Side-chain variation in a minibinder designed against MntR

The starting design is a 90-residue minibinder that lays two helices against a largely helical surface of the transcriptional regulator MntR, from the Bacteroidota/Chlorobiota group. All structures and effects described here come from computational prediction of the interface, and none is measured in the laboratory.

Target sequence: MLSQAVEDYLKAIYKLHDGAPVSTTDLARTLDVSSASVTNMVKKLAQNGFLVHESYRGVSLTSAGEKIALEIIRHHRLLETYLREIMGYDWEQMHDEAERLEHHISEEFEAKLDEMLGFPTVDPHGDPIPARDGTISDLGGAPISTFDKGALIRILRVPDEDPMLLHQLEDHALLPGSEVRLLGDSTDETELLVQIVDQQVSITKETAGKIFGELISPPAIK

Starting binder sequence: SEREKELDAKAKKFKKKLAGIYDFFRNARDDIIDTLDEAEQMVKDSDDKDQEALEKIEDQKFQTYQAFSIIFLGLAEIFLAFKRLLKRLA

Modelled complex:
């Protein structure tokens, strides 16, 4: 059985990677631990075969480390789905409880939860739920900031790291499954204007880059 | 329809009650785990560092999480049964 700290490190490394090794500085900040603690844990994890240290670049997960990270992410996303769909928790409550429970659920509990929820493939944020065999689907889509003016877009997923942002998105009905039409940029080009149902909403370009969608209808040809 | 809106409101009210029940048991679980964490620290701080005691404490934490998981699954089953009833009434 791996310790909670080991599982938290592997999960953090998986989530921080973007095609490049993860710096120990970013790990220390994300996990809120000292640089000495990170250095010691990274050495231990490398010795156990869960990550590799890449000189001057940071750390990357091995196949074994990635499998463990995806198992914990699967627990987290199933728990969030349960807490949201069944218990009606808000974004902060579901995240906090899922973080606590993800290390402590049995395979039997996970299997029953998965079945009761109807074997969900995405969580309340639209993030893919890893399969039991450790595979994870790329659900596709692109940042809504990248589509042309006039396009009709279905929101596929929203960022899961910021409860205040999630509340703002929820207040404007900008959640997975919603349909939005792009109205174009604001005058100073710092925001994207969208039409959702009966209202027009402005969102920053930074936020729009974190919301993923798929094209429903292209702009009219003019 | 007015009927669907009324049934939705009843489902939301029921979810809120279940969330309150979940919160009660979550707090009780956390109090038990906090107590076990304190006991674990006392053993670690002792001169003896009784390894058998540490293993028993860790096993009790595991069993505490498993016992409360049964309650949480039961709450889910109650809600899903209630939703099935509401769907038949619509």
């Amino acid at each position: 059985m791996l310790s909670q700290a080991v599982e938290d490190y592997l999960k953090a490394i998986y989530k921080l990677h973007d095609g490049a090794p993860v710096s120990t500085t970013d790990l220390a900040r994300t996990l809120d631990v000292s640089s000495a603690s990170v250095t010691n844990m990274v050495k231990k994890l490398a010795q156990n075969g869960f990550l590799v240290h890449e000189s001057y670049r940071g750390v990357s997960l091995t196949s074994a480390g990635e499998k463990i990270a995806l198992e914990i992410i699967r627990h987290h996303r199933l728990l969030e789905t349960y807490l949201r769909e069944i218990m009606g928790y808000d974004w902060e409550q579901m995240h906090d409880e899922a973080e606590r429970l993800e290390h402590h659920i049995s395979e039997e509990f996970e299997a029953k939860l998965d079945e009761m929820l109807g074997f969900p493939t995405v969580d309340p944020h639209g993030d893919p739920i890893p399969a039991r065999d450790g595979t994870i689907s790329d659900l596709g889509g692109a940042p809504i900031s990248t589509f042309d003016k006039g396009a009709l877009i279905r929101i596929l997923r929203v960022p899961d790291e910021d409860p205040m942002l999630l509340h703002q998105l929820e207040d404007h009905a900008l959640l997975p499954g919603s349909e939005v039409r792009l109205l174009g940029d604001s005058t100073d080009e710092t925001e994207l204007l969208v039409q959702i149902v009966d209202q027009q909403v402005s969102i920053t370009k930074e936020t729009a880059g974190k919301i993923f969608g798929e094209l429903i209808s292209p702009p009219a040809i003019k | 329809s007015e009927r669907e809106k009324e049934l939705d409101a009843k489902a939301k009210k029921f979810k809120k009650k279940l969330a309150g029940i979940y919160d009660f048991f979550r707090n009780a679980r956390d109090d038990i785990i906090d107590t076990l964490d304190e006991a674990e620290q006392m053993v670690k701080d002792s001169d003896d560092k009784d390894q058998e005691a540490l293993e028993k404490i860790e096993d009790q934490k595991f069993q505490t999480y498993q016992a409360f998981s049964i309650i949480f699954l039961g709450l889910a089953e109650i809600f899903l049964a209630f939703k099935r009833l509401l769907k038949r009434l619509a």

On the binder's first helix, Tyr22 lies among target Tyr82, Leu83, Met87 and Tyr89 and hydrogen-bonds to target Glu97. Binder Arg29 and Asp30 form salt bridges with target Glu97 and Arg100, respectively. The second helix presents a mostly nonpolar face, from binder Tyr65 beside target Leu101 and His104 to binder Leu80 beside target Ile86 and Met116. Each mutant carries one mutation in the binder and is compared with the working design, the best sequence up to that point.

The mutation p.Ala19Ile, in the first helix, is computed to be unfavorable. Alanine only grazes target Met87 and Tyr89, whereas isoleucine rests against Met87. However, binder Leu75 loses its own contact with that methionine, and binder Asp30 and Gln66 lose polar contacts. The branched side chain may be too bulky to fit without shifting the binder.

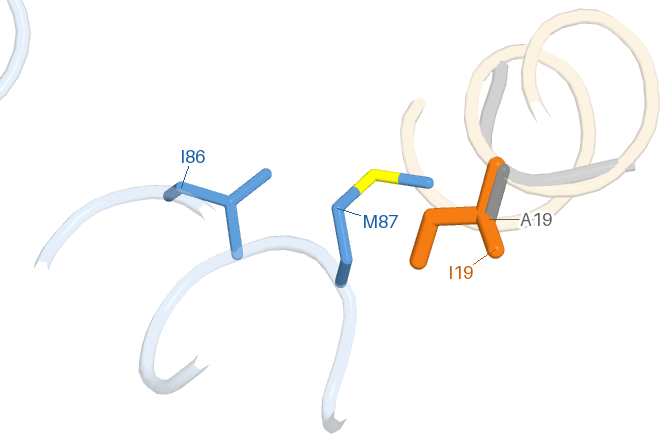
The p.Ala19Ile site near target Ile86 and Met87, with the old binder laid onto the new pose, the old side chain gray, the new one orange and target residues blue. Throughout, dashed lines are the polar contacts of just the one model drawn; the text follows the consensus of the predictions, so the two can differ.

With p.Lys15Ala, one turn earlier, computed binding goes down. Lysine donates a hydrogen bond to the backbone of target Glu85, while alanine keeps no lasting contact with the target. This suggests that the position needs reach and a polar tip.

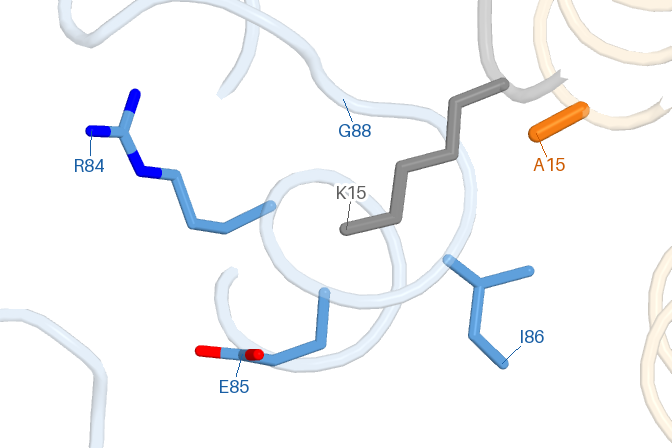
The p.Lys15Ala site with target Arg84, Glu85, Ile86 and Gly88.

In the second helix, p.Glu77Gly is computed to be favorable and enters the working design. Glutamate lies against target Met116, which glycine hardly reaches. Elsewhere, binder Phe68 gains contact with target Leu101, and binder Phe72 with target Leu79 and Tyr82, although binder Gln66 and Leu80 give up contacts. Since glycine usually destabilizes a helix, the benefit may come from this resettling of the aromatic rings more than from glycine itself.

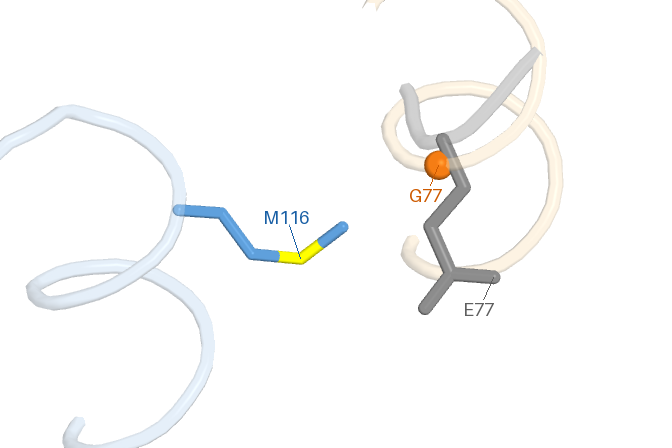
The p.Glu77Gly site beside target Met116.

Computed binding falls sharply with p.Phe68Gln. The phenylalanine ring on the second helix covers target Leu101, but glutamine finds no stable partner, and the salt bridge from binder Asp30 to target Arg100 also disappears. A polar amide is probably a poor substitute for a ring against a leucine.

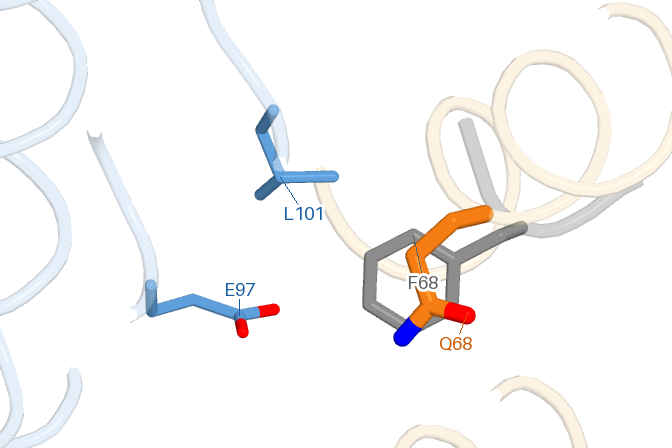
The p.Phe68Gln site with target Glu97 and Leu101.

At the neighboring position, p.Ser69Leu raises computed binding and is carried forward. Serine touches only target Phe109, whereas leucine also reaches target His104 and Ile105. The larger, nonpolar side chain appears to fill a mostly hydrophobic patch that a small hydroxyl group leaves uncovered.

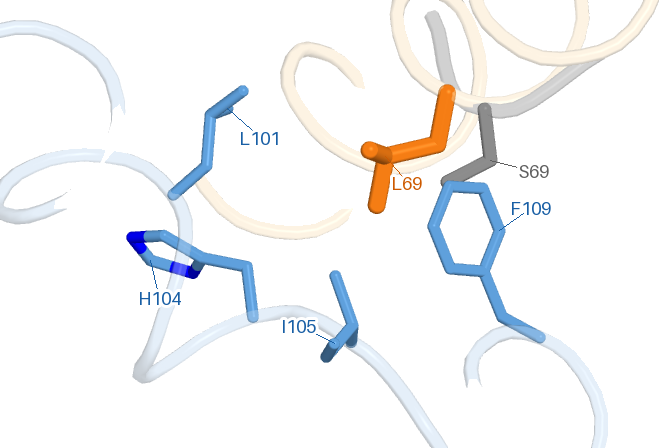
The p.Ser69Leu site among target Leu101, His104, Ile105 and Phe109.

The first-helix mutation p.Arg29His is computed to be strongly unfavorable. Arginine forms a salt bridge with target Glu97, despite lying near the like charge of target Arg100. Histidine, shorter and mostly neutral, holds no persistent contact, and binder Ala19 also parts from target Met87. The salt bridge seems to be worth more than any relief from repulsion.

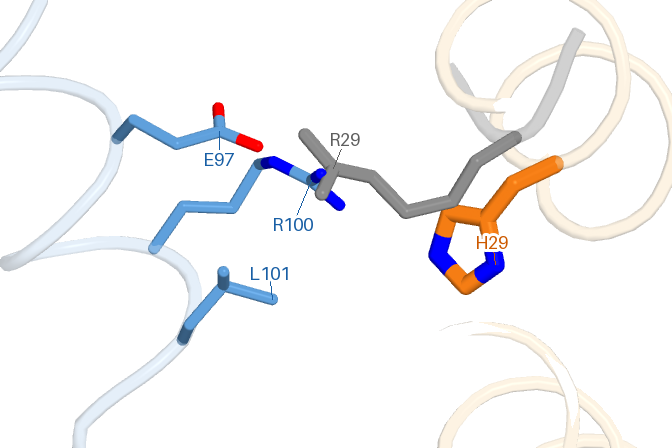
The p.Arg29His site with target Glu97, Arg100 and Leu101.

For p.Asp23Phe, also in the first helix, computed binding goes down. A hydrogen bond to target Tyr89 gives way to nonpolar contact with the same loop residue, and binder Asp30 loses its salt bridge. This tyrosine may be better served by a hydrogen-bond acceptor than by another ring.

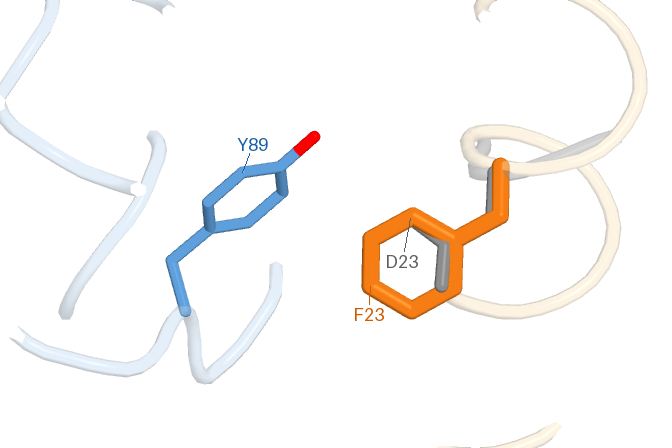
The p.Asp23Phe site beside target Tyr89.

The mutation p.Leu75Phe, in the second helix, is computed to be unfavorable. Both side chains meet target Met87, so the ring adds no partner. Meanwhile, binder Tyr22 loses contact with target Tyr82, and binder Phe72 with target Leu113, which suggests that the extra bulk displaces nearby rings.

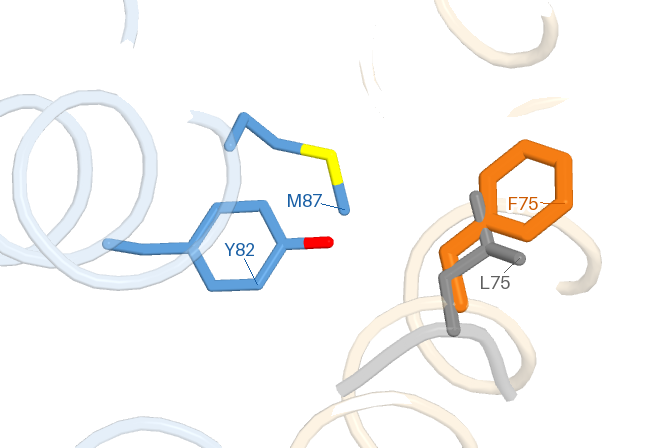
The p.Leu75Phe site with target Tyr82 and Met87.

With p.Phe72Val, computed binding is essentially unchanged, and the working design keeps phenylalanine. Valine retains contact with target Tyr82 and Phe109, along with the hydrogen bond from its own backbone to Tyr82, but does not reach target Leu79, Leu101 or Leu113. The contacts do not explain why this costs so little. The salt bridge of binder Asp30 is lost here too, so its loss alone is unlikely to account for the earlier declines.

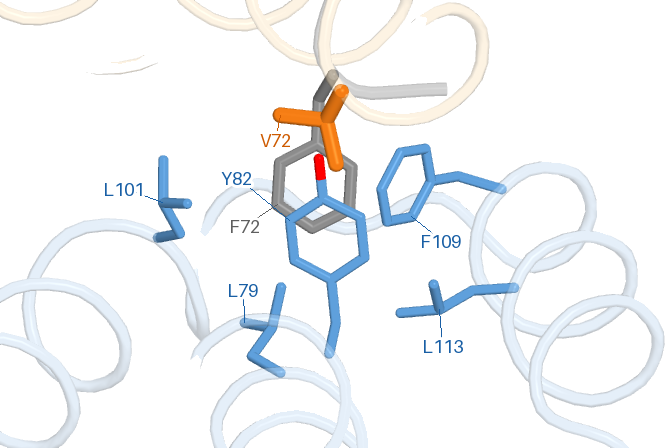
The p.Phe72Val site among target Leu79, Tyr82, Leu101, Phe109 and Leu113.

The mutation p.Phe68Lys is computed to be highly unfavorable. It puts a flexible, charged side chain in place of the ring that covers target Leu101. The mutant cannot be placed reliably on the target, so its contacts cannot be interpreted, but the outcome fits a need for nonpolar surface here.

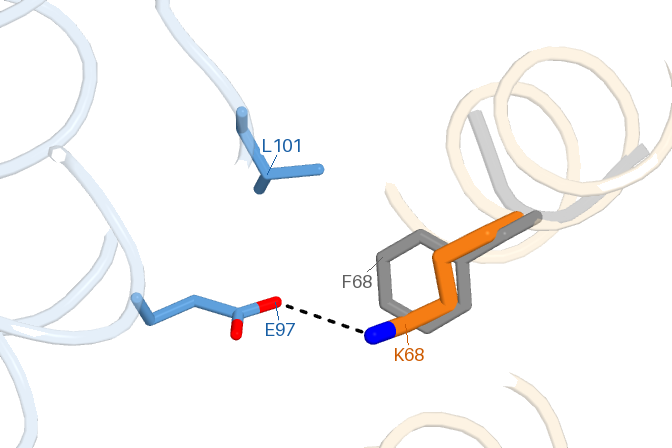
The p.Phe68Lys site with target Glu97 and Leu101.

Computed binding goes up with p.Lys15Gln, which joins the working design. Lysine hydrogen-bonds to the backbone of target Glu85 and leans on target Ile86. Glutamine bonds to the backbones of both and fits against target Ile86, Met87 and Gly88, where a helix runs into a loop. Binder Leu80 also regains contact with target Ile86, while binder Leu69 leaves target His104. A neutral amide plausibly matches this exposed backbone better than lysine does, whereas alanine offers it no side-chain hydrogen bond.

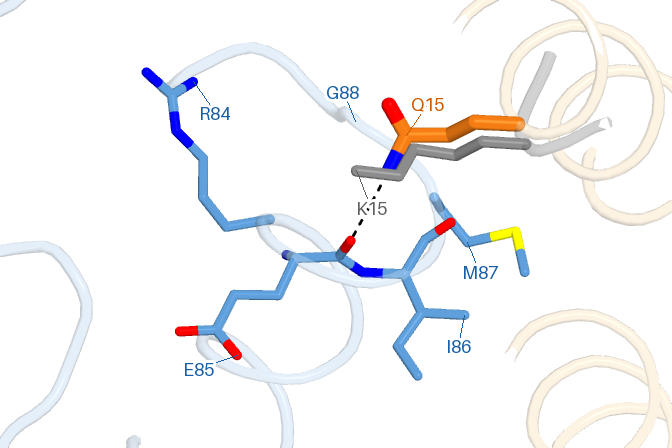
The p.Lys15Gln site along target Arg84, Glu85, Ile86, Met87 and Gly88.

In the second helix, p.Phe79Met is computed to be neutral and is not retained. Methionine rests on target Ile86 as phenylalanine does, so either hydrophobic side chain appears sufficient.

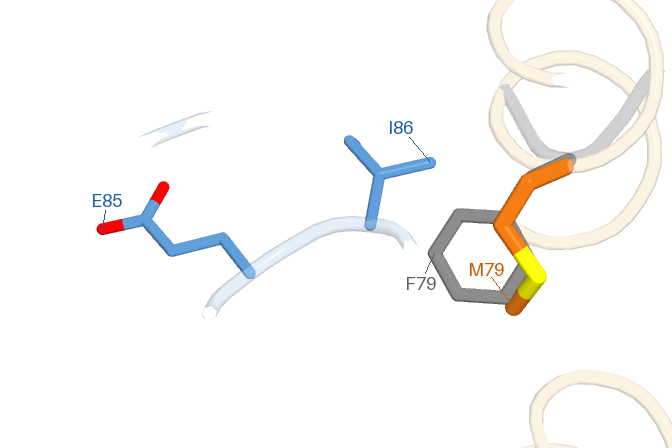
The p.Phe79Met site with target Glu85 and Ile86.

With p.Arg29Pro, computed binding drops steeply. Like histidine, proline gives up the salt bridge to target Glu97 and makes no lasting contact in its place. A new hydrogen bond from the backbone of binder Arg26 to target Arg100 does not compensate. Proline may also distort the first helix, but the missing salt bridge is the explanation common to both substitutions.

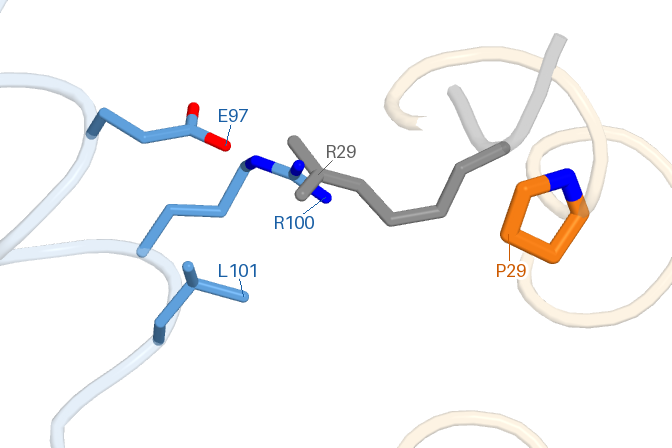
The p.Arg29Pro site with target Glu97, Arg100 and Leu101.

The mutation p.Phe68Ser lowers computed binding by a wide margin. Serine only brushes target Leu101, and although binder Leu69 now meets target Leu101 and His104, it evidently cannot stand in for the ring. Together with the glutamine and lysine mutants, this points to a need for hydrophobic bulk at position 68.

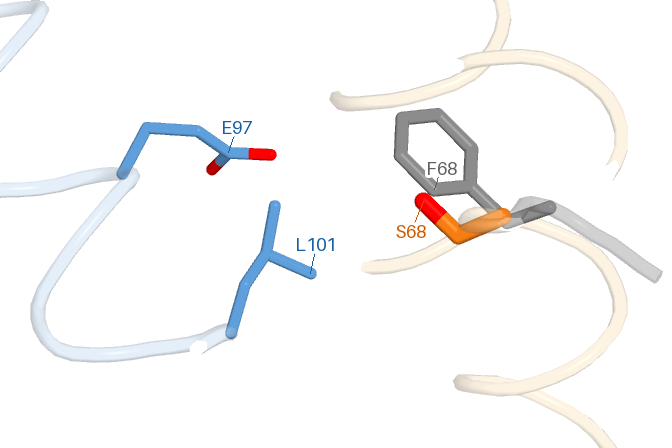
The p.Phe68Ser site with target Glu97 and Leu101.

The reversion p.Gly77Glu leaves computed binding about the same, so glycine stays. Glutamate again lies against target Met116 and now forms a salt bridge with target Lys112. That bridge may offset whatever glutamate cost before, or the intervening mutations may have made the position less important. The advantage of glycine therefore seems to depend on the surrounding sequence.

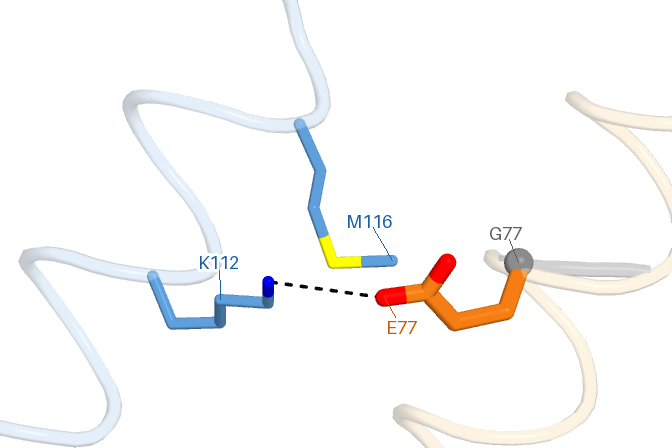
The p.Gly77Glu site with target Lys112 and Met116.

The best design overall combines p.Lys15Gln, p.Ser69Leu and p.Glu77Gly. Its computed binding is far better than that of the starting design, and its interface is predicted with confidence.

Final binder sequence: SEREKELDAKAKKFQKKLAGIYDFFRNARDDIIDTLDEAEQMVKDSDDKDQEALEKIEDQKFQTYQAFLIIFLGLAGIFLAFKRLLKRLA

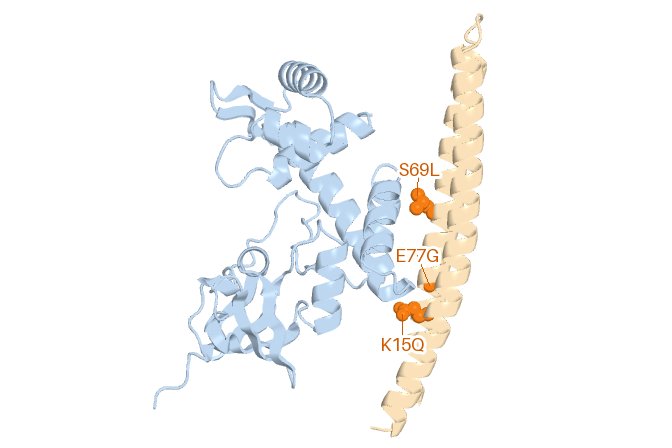
The whole final complex, with the target pale blue, the binder pale orange and the side chains that differ from the start as orange spheres.

Against this surface of MntR, the predictions favor a binder that pairs hydrophobic coverage with well-placed polar groups. On the second helix, they favor large nonpolar side chains at binder positions 68 and 69: phenylalanine over target Leu101, and leucine against target Ile105 and Phe109. On the first helix, they favor glutamine at position 15 for the backbone of target Glu85 and Ile86, aspartate at 23 for target Tyr89, and arginine at 29 for target Glu97. Binder Tyr22 is central to the modelled interface, although no mutant tests it.

There is latitude at binder positions 72 and 79, which accept valine and methionine respectively, and at 77, which accepts glycine or glutamate in the final sequence. The predictions disfavor added bulk at binder positions 19 and 75, alanine at 15 and phenylalanine at 23. Above all, they disfavor a polar or charged residue at position 68 and the loss of arginine at position 29.